Q: How can a small binder cover a surface where leucines, valines and a proline lie among charged side chains and exposed backbone? The target is a TOBE domain-containing protein from Streptomyces radicis.

Target sequence: MSYGVARTGNGWHITALNGVGVGQLVLDDRIRLRVGSHEIELRPPGAELVEGAVEGAGEGAAVAVELGMAPGLLRRVVAGVRVLDEGVLRVGFADGARLAAPSAAERVAWSLAVRGTAFFAPRPGGGLTVRLLN

Starting minibinder, 66 residues: QEDILEELLKRYGKKIYLHPDEDGDGPTFIAYVTYKKGGRIKRKILRLEPTDKTKFKNLKFEIEEL

Predicted starting complex, target first:
Amino acid sequence: MSYGVARTGNGWHITALNGVGVGQLVLDDRIRLRVGSHEIELRPPGAELVEGAVEGAGEGAAVAVELGMAPGLLRRVVAGVRVLDEGVLRVGFADGARLAAPSAAERVAWSLAVRGTAFFAPRPGGGLTVRLLN
Amino acid sequence: QEDILEELLKRYGKKIYLHPDEDGDGPTFIAYVTYKKGGRIKRKILRLEPTDKTKFKNLKFEIEEL
């Protein structure tokens, strides 16, 4: 996969973050996940995490990604990232958890910075802004 | 006390940098909190240890200033 970012039929498949853990959070009115040199920014509300199946517990319910649960994202290893043309971010983690962030009608609800390669953000109201570097 | 991270943001400043505590057992974290005092930017380093390690929603922490 050249440069870790590839167009698909309905969006983008980002492999540049795969195998890298969430090593730092930067918390204010936003939740920024630093994944190596890359960054996922979430601006609550909207994003949700679904825990993967755990023996004896089953799959968890969706949990809003807000300040109170954000520390639970530390150390999780990214297994896959997809960005859809309608402005949806999806992140799969190696432990089976899944994060999803939808677009919002009147604000930018998330962004993804792939250091040195690309920047993605939803357009308020639907659609996707993509800036490829080089 | 429902959310210590909100209290820290209110008390100390606008931004918290949170890292895993590489020397701790389980989900222990190091928080760097910046704030202004007398016009200078200052920083506190806090160790946060969850009081209930079986919960991953609305975590509560014990705080140790380093």

A: It has to bury nonpolar surface while leaving polar groups a partner or access to water. All structures and outcomes here are computed from modelled interfaces, not measured.

Q: The first round mutates the binder with Leu5Tyr + Ile16Leu + Lys57Arg. What do the original residues touch?

A: Helical Leu5 rests on target Leu67 and Pro71, strand residue Ile16 pairs its backbone with target Leu27, and loop residue Lys57 meets target Val63. The set is predicted to destabilize the complex, so the start remains the working design. No reliable pose emerges to show which mutation is responsible.

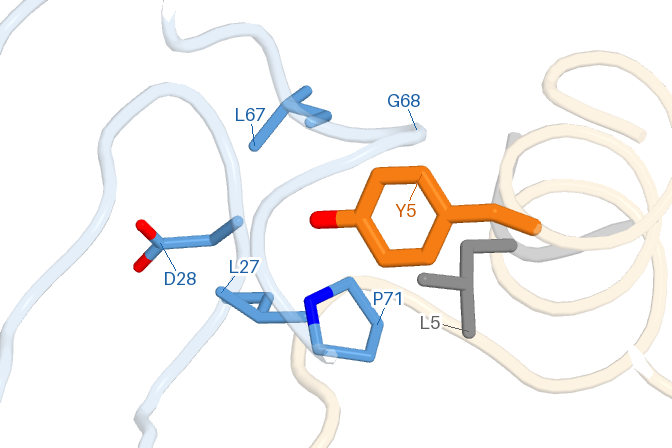
Leu5Tyr near target Leu67 and Pro71, with the old side chain gray, the new one orange and target residues blue. These views use one predicted model apiece and draw its polar contacts as dashes; the discussion ignores those that don't recur across predictions.

Q: What about His19Thr + Asp21Gln?

A: Strand residue His19 lies against target Gln24 and hydrogen-bonds to it, while Asp21's backbone bonds to target Arg75. Predicted stability hardly moves, and the pair is dropped. Both bonds survive, which may explain the tolerance.

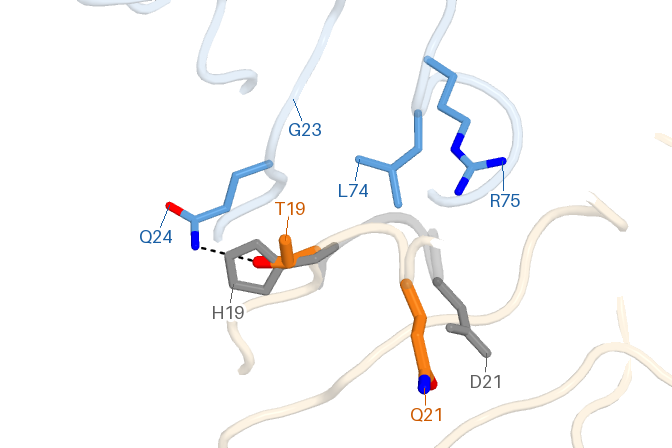
His19Thr + Asp21Gln beside target Gln24 and Arg75.

Q: And Lys14Met + His19Ser?

A: Loop residue Lys14 grazes target Leu27, and His19 engages target Gln24. The prediction is about level, so neither is kept. Serine preserves the hydrogen bond, and methionine only skims the surface.

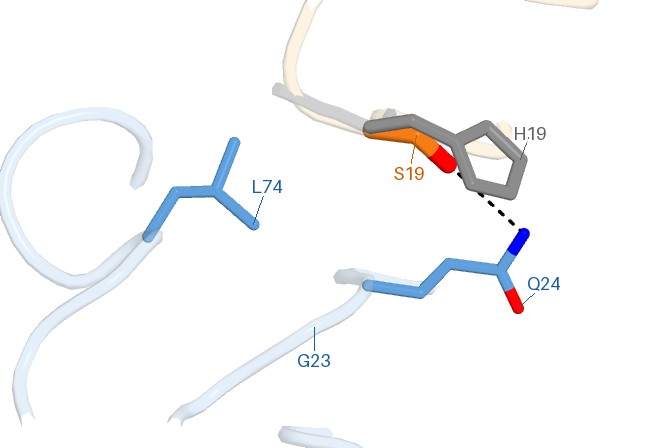
His19Ser beside target Gln24.

Q: How does Glu6Ala + Asn58Asp fare?

A: Helical Glu6 leans on target Leu67, and loop residue Asn58 brushes target Gly68. The pair is expected neither to help nor to hurt, and is set aside. Both contacts fade, suggesting that they contribute little.

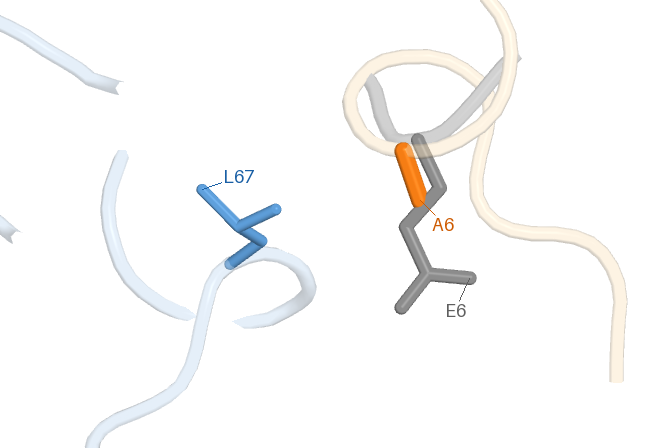
Glu6Ala beside target Leu67.

Q: What happens with Phe29Ile + Phe56Ile + Phe61Tyr?

A: From the binder's strands, Phe29 covers target Pro71 and Leu74, and Phe61 meets that same proline. Loop residue Phe56 just reaches target Met69. The trio is predicted to stabilize the complex and enters the working design.

Ile56 settles against target Met69 and Gly72, Ile29 keeps the leucine contact, and Tyr61 keeps the proline. Backbone bonds to target Arg75 appear at binder Pro27 and Thr28, while Asp21's disappears. Isoleucine may fit better at 56, but no mutation can be credited alone.

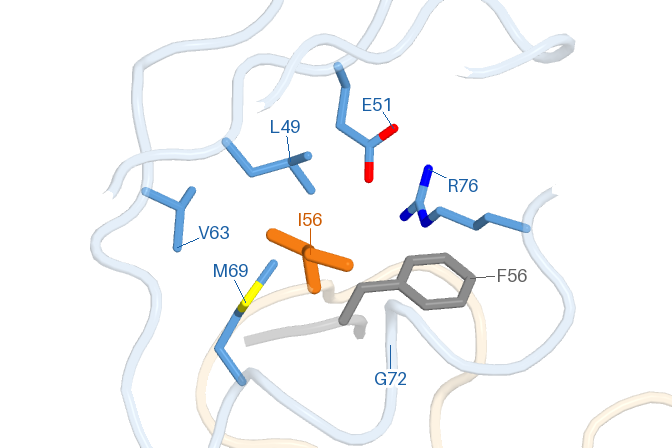
Phe56Ile among target Val63, Met69 and Gly72.

Q: And Leu9Ile + Thr28Ile?

A: Helical Leu9 spans target Asp28 and Leu67, and Thr28's backbone bonds to target Arg75. This is expected to hurt and is rejected. Ile9 loses the aspartate contact, and binder positions 27 and 28 lose their bonds to the arginine. Shorter reach and a shifted loop could both contribute.

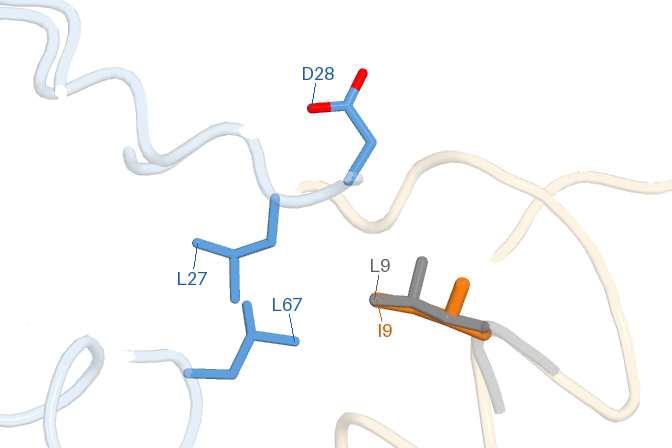
Leu9Ile near target Asp28 and Leu67.

Q: What does Leu18Thr do alone?

A: Strand residue Leu18 pairs its backbone with target Leu25 and nestles among target Leu25, Leu27 and Pro71. A large destabilization is predicted, so leucine stays. The variant cannot be placed reliably, probably because threonine is too small and polar for this patch.

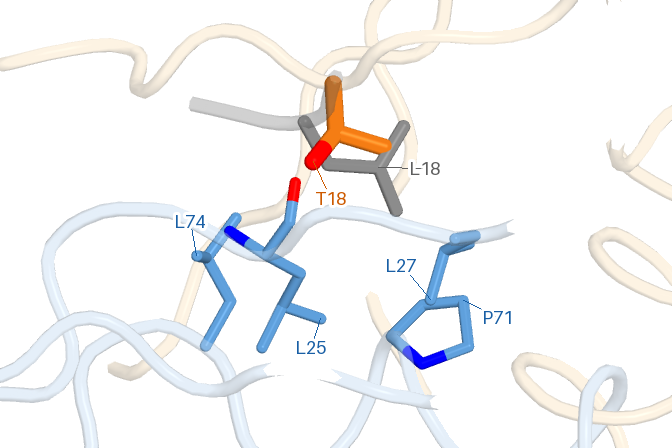
Leu18Thr, overlaid on the earlier pose, among target Leu25, Leu27 and Pro71.

Q: What about Leu5Glu + Leu18His?

A: Both leucines touch target Pro71 and nearby target leucines. The pair is expected to hurt badly and is discarded. No dependable pose remains, plausibly because burying polar groups there is costly.

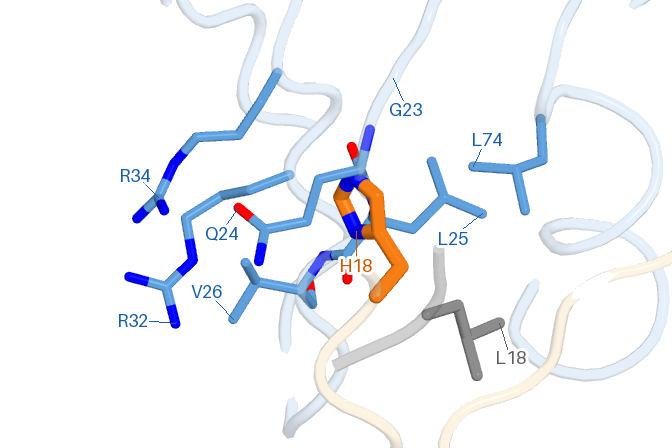
Leu18His, overlaid on the earlier pose, near target Leu25 and Val26.

Q: And Glu6Asp + Pro20Glu?

A: Glu6 touches target Leu67, and strand residue Pro20 sits against target Leu74 and Arg75. The prediction is a much less stable complex, so both are dropped. The pose is uncertain, but aspartate may weaken the helix, and glutamate may lose proline's compact fit.

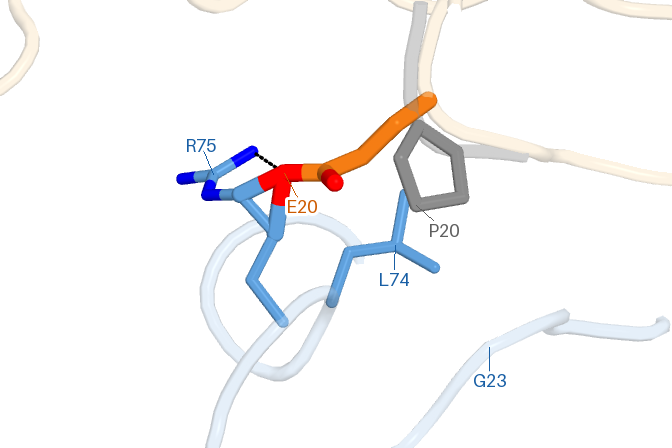
Pro20Glu beside target Leu74 and Arg75.

Q: How does Glu2Tyr + Leu18Pro + Pro27Lys fare?

A: Glu2 has no lasting contact, Leu18 pairs with target Leu25, and Pro27's backbone bonds to target Arg75. The set is predicted to destabilize the complex severely and is rejected. There is no trustworthy pose. Proline lacks the amide hydrogen used in strand pairing, which makes position 18 a likely cause.

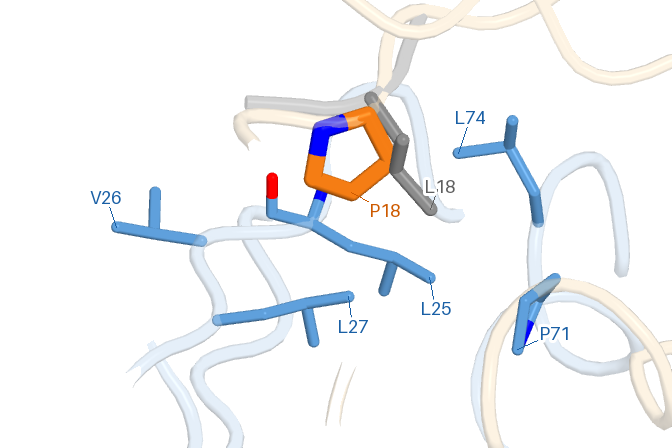
Leu18Pro, overlaid on the earlier pose, near target Leu25 and Leu27.

Q: What does Asp3Asn do?

A: Asp3, in the opening loop, has no persistent target contact at this stage. The mutation is expected to help and is kept. Asn3 grazes target Gly68, while binder His19 loses target Gln24 and binder Pro20 loses target Leu74. These contacts do not explain the gain.

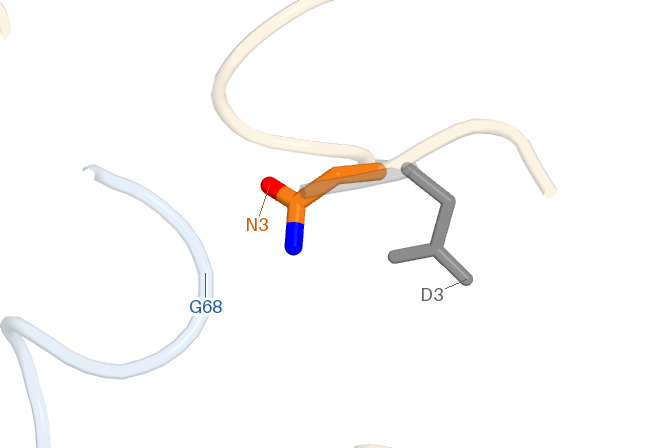
Asp3Asn beside target Gly68.

Q: And Leu5Met + Leu18Asp?

A: Leu5 meets target Leu67 and Pro71, and Leu18 lies among target Leu25, Leu27, Pro71 and Leu74. Predicted stability falls sharply, and both leucines stay. No convincing pose forms, consistent with the cost of putting a charge into a nonpolar patch.

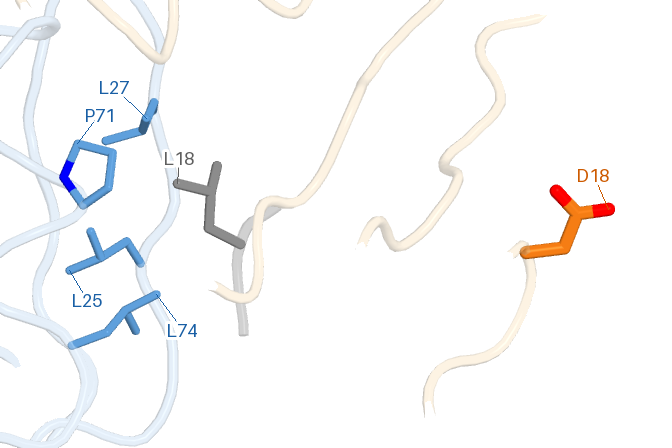
Leu18Asp, overlaid on the earlier pose, among target Leu25, Leu27 and Leu74.

Q: What about Lys15Arg + Pro20Lys?

A: Loop residue Lys15 touches target Val26 and Asp28 near target Arg32, and Pro20 rests on target Arg75. The pair is expected to hurt and is not kept. Arg15 gains a salt bridge to the aspartate, but binder Thr28 loses its backbone bond. Both new side chains sit near target arginines, so repulsion may offset the bridge.

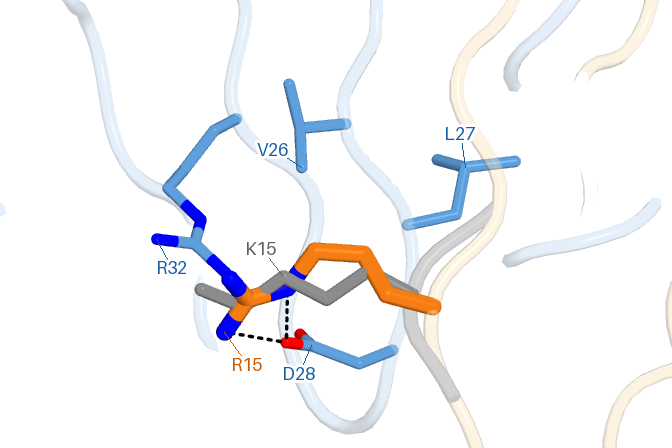
Lys15Arg near target Val26, Asp28 and Arg32.

Q: What happens with Leu5Ile + Leu9Phe?

A: Both leucines touch target Leu67, with Leu5 also on target Pro71 and Leu9 on target Asp28. The pair is predicted to stabilize the complex and joins the working design. The new residues retain those contacts and both reach target Leu27, suggesting fuller hydrophobic coverage. Binder His19 also regains target Gln24.

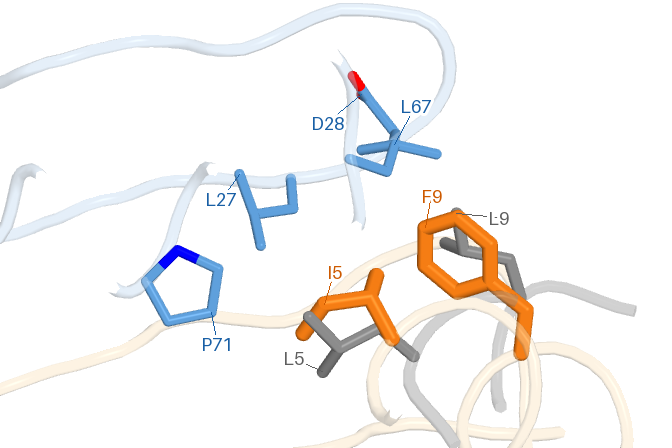
Leu5Ile + Leu9Phe near target Leu27, Asp28, Leu67 and Pro71.

Q: And Pro27Lys + Lys57Glu?

A: In the binder's loops, Pro27 now only brushes target Arg75, and Lys57 lies on target Val63. This round is expected to help, and both mutations carry forward. The contacts are unchanged and leave the gain unexplained.

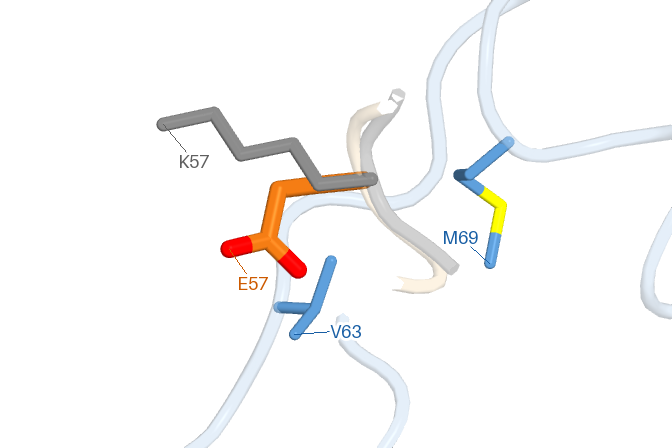
Lys57Glu near target Val63 and Met69.

Q: What does Lys36Ile do?

A: Lys36, in the second strand, makes no sustained target contact. The mutation is predicted to destabilize the complex and is dropped. Isoleucine makes none either, so any cause is probably indirect.

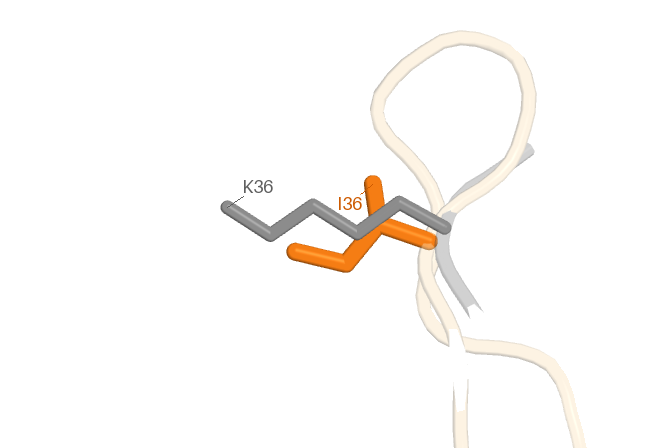
Lys36Ile, with no target residue close enough to draw.

Q: What about Ile16Glu?

A: Ile16 pairs backbone to backbone with target Leu27. Glutamate is expected to hurt greatly, so isoleucine stays. No reliable pose results, perhaps because glutamate supports this strand less well than a branched, nonpolar residue.

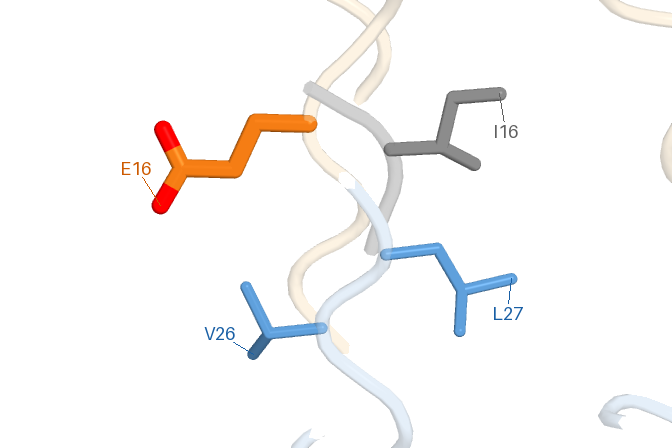
Ile16Glu beside target Val26 and Leu27.

Q: How does Glu6Tyr + Lys10Asp + His19Thr fare?

A: Helical Glu6 and Lys10 have no regular target partners here, while His19 bonds to target Gln24. A large loss of stability is predicted, and the set is rejected. The pose is unresolved. Since Thr19 is tolerated in an earlier round, suspicion falls on the helix mutations.

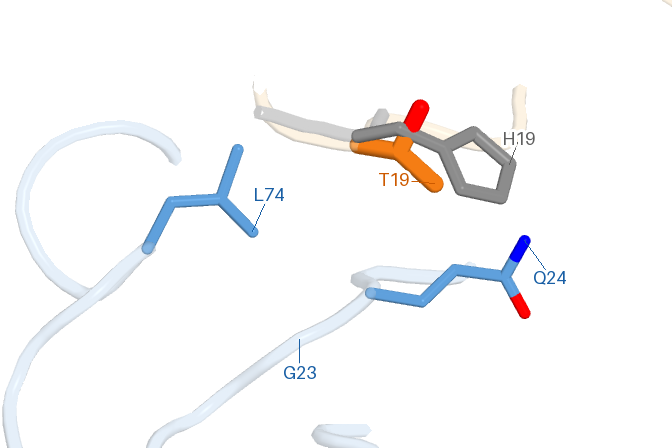
His19Thr near target Gln24 and Leu74.

Q: And Ile16Trp + Glu57Val?

A: Ile16 pairs with target Leu27, and Glu57 touches target Val63. The pair is expected to hurt substantially and is discarded. Trp16 keeps the backbone bond, but Val57 disengages, binder Ile5 loses target Leu27, and binder His19 loses target Gln24. Tryptophan's bulk may shift the fit, though its effect is not isolated.

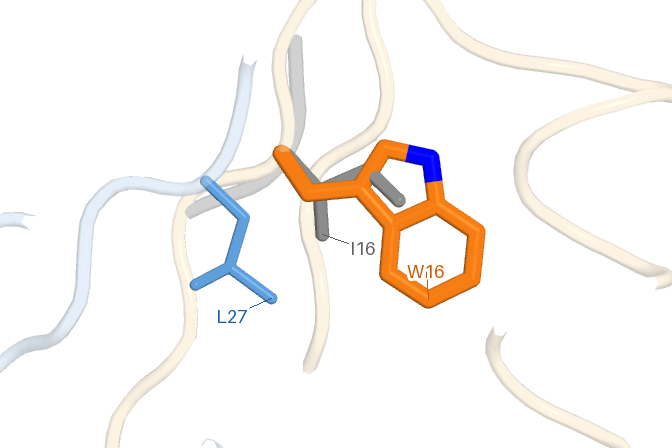
Ile16Trp beside target Leu27.

Q: Which design comes out best overall?

A: The working design with Asp3Asn + Leu5Ile + Leu9Phe + Pro27Lys + Phe29Ile + Phe56Ile + Lys57Glu + Phe61Tyr. Its interface is confidently modelled, and the complex is predicted to be far more stable than the starting one.

Final sequence: QENIIEELFKRYGKKIYLHPDEDGDGKTIIAYVTYKKGGRIKRKILRLEPTDKTKIENLKYEIEEL

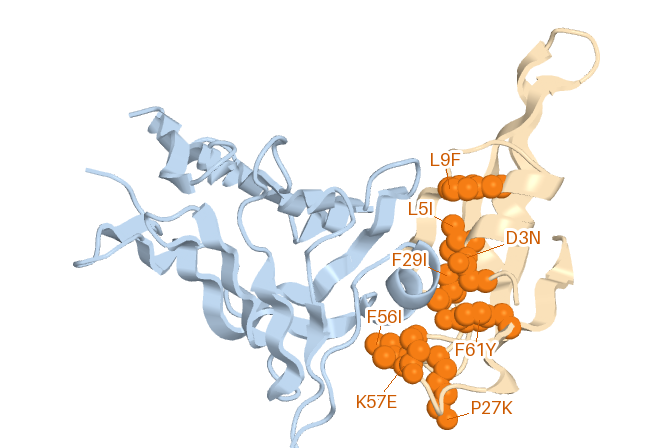
The final complex, with the target pale blue, the binder pale orange and side chains that differ from the start as orange spheres.

Q: What does this target want from a binder?

A: The predictions favor a binder strand paired with target Leu25 and Leu27, carrying isoleucine at 16, leucine at 18 and probably proline at 20. Position 19 accepts several hydrogen-bonding side chains opposite target Gln24.

Around that strand they favor nonpolar coverage, with binder Ile5 and Phe9 together over target Leu27 and Leu67. Also favored as a group are Ile29 on target Leu74, Ile56 on target Met69 and Gly72, and Tyr61 on target Pro71. Binder loop backbone supplies hydrogen bonds to target Arg75. Binder Asn3 and the pairing of Lys27 with Glu57 are preferred for unclear reasons.

The predictions argue against polar residues or proline at binder position 18, glutamate at 16 and isoleucine at 36. Less certainly, because these come only in combinations, they disfavor great bulk at 16 and either charge at 20.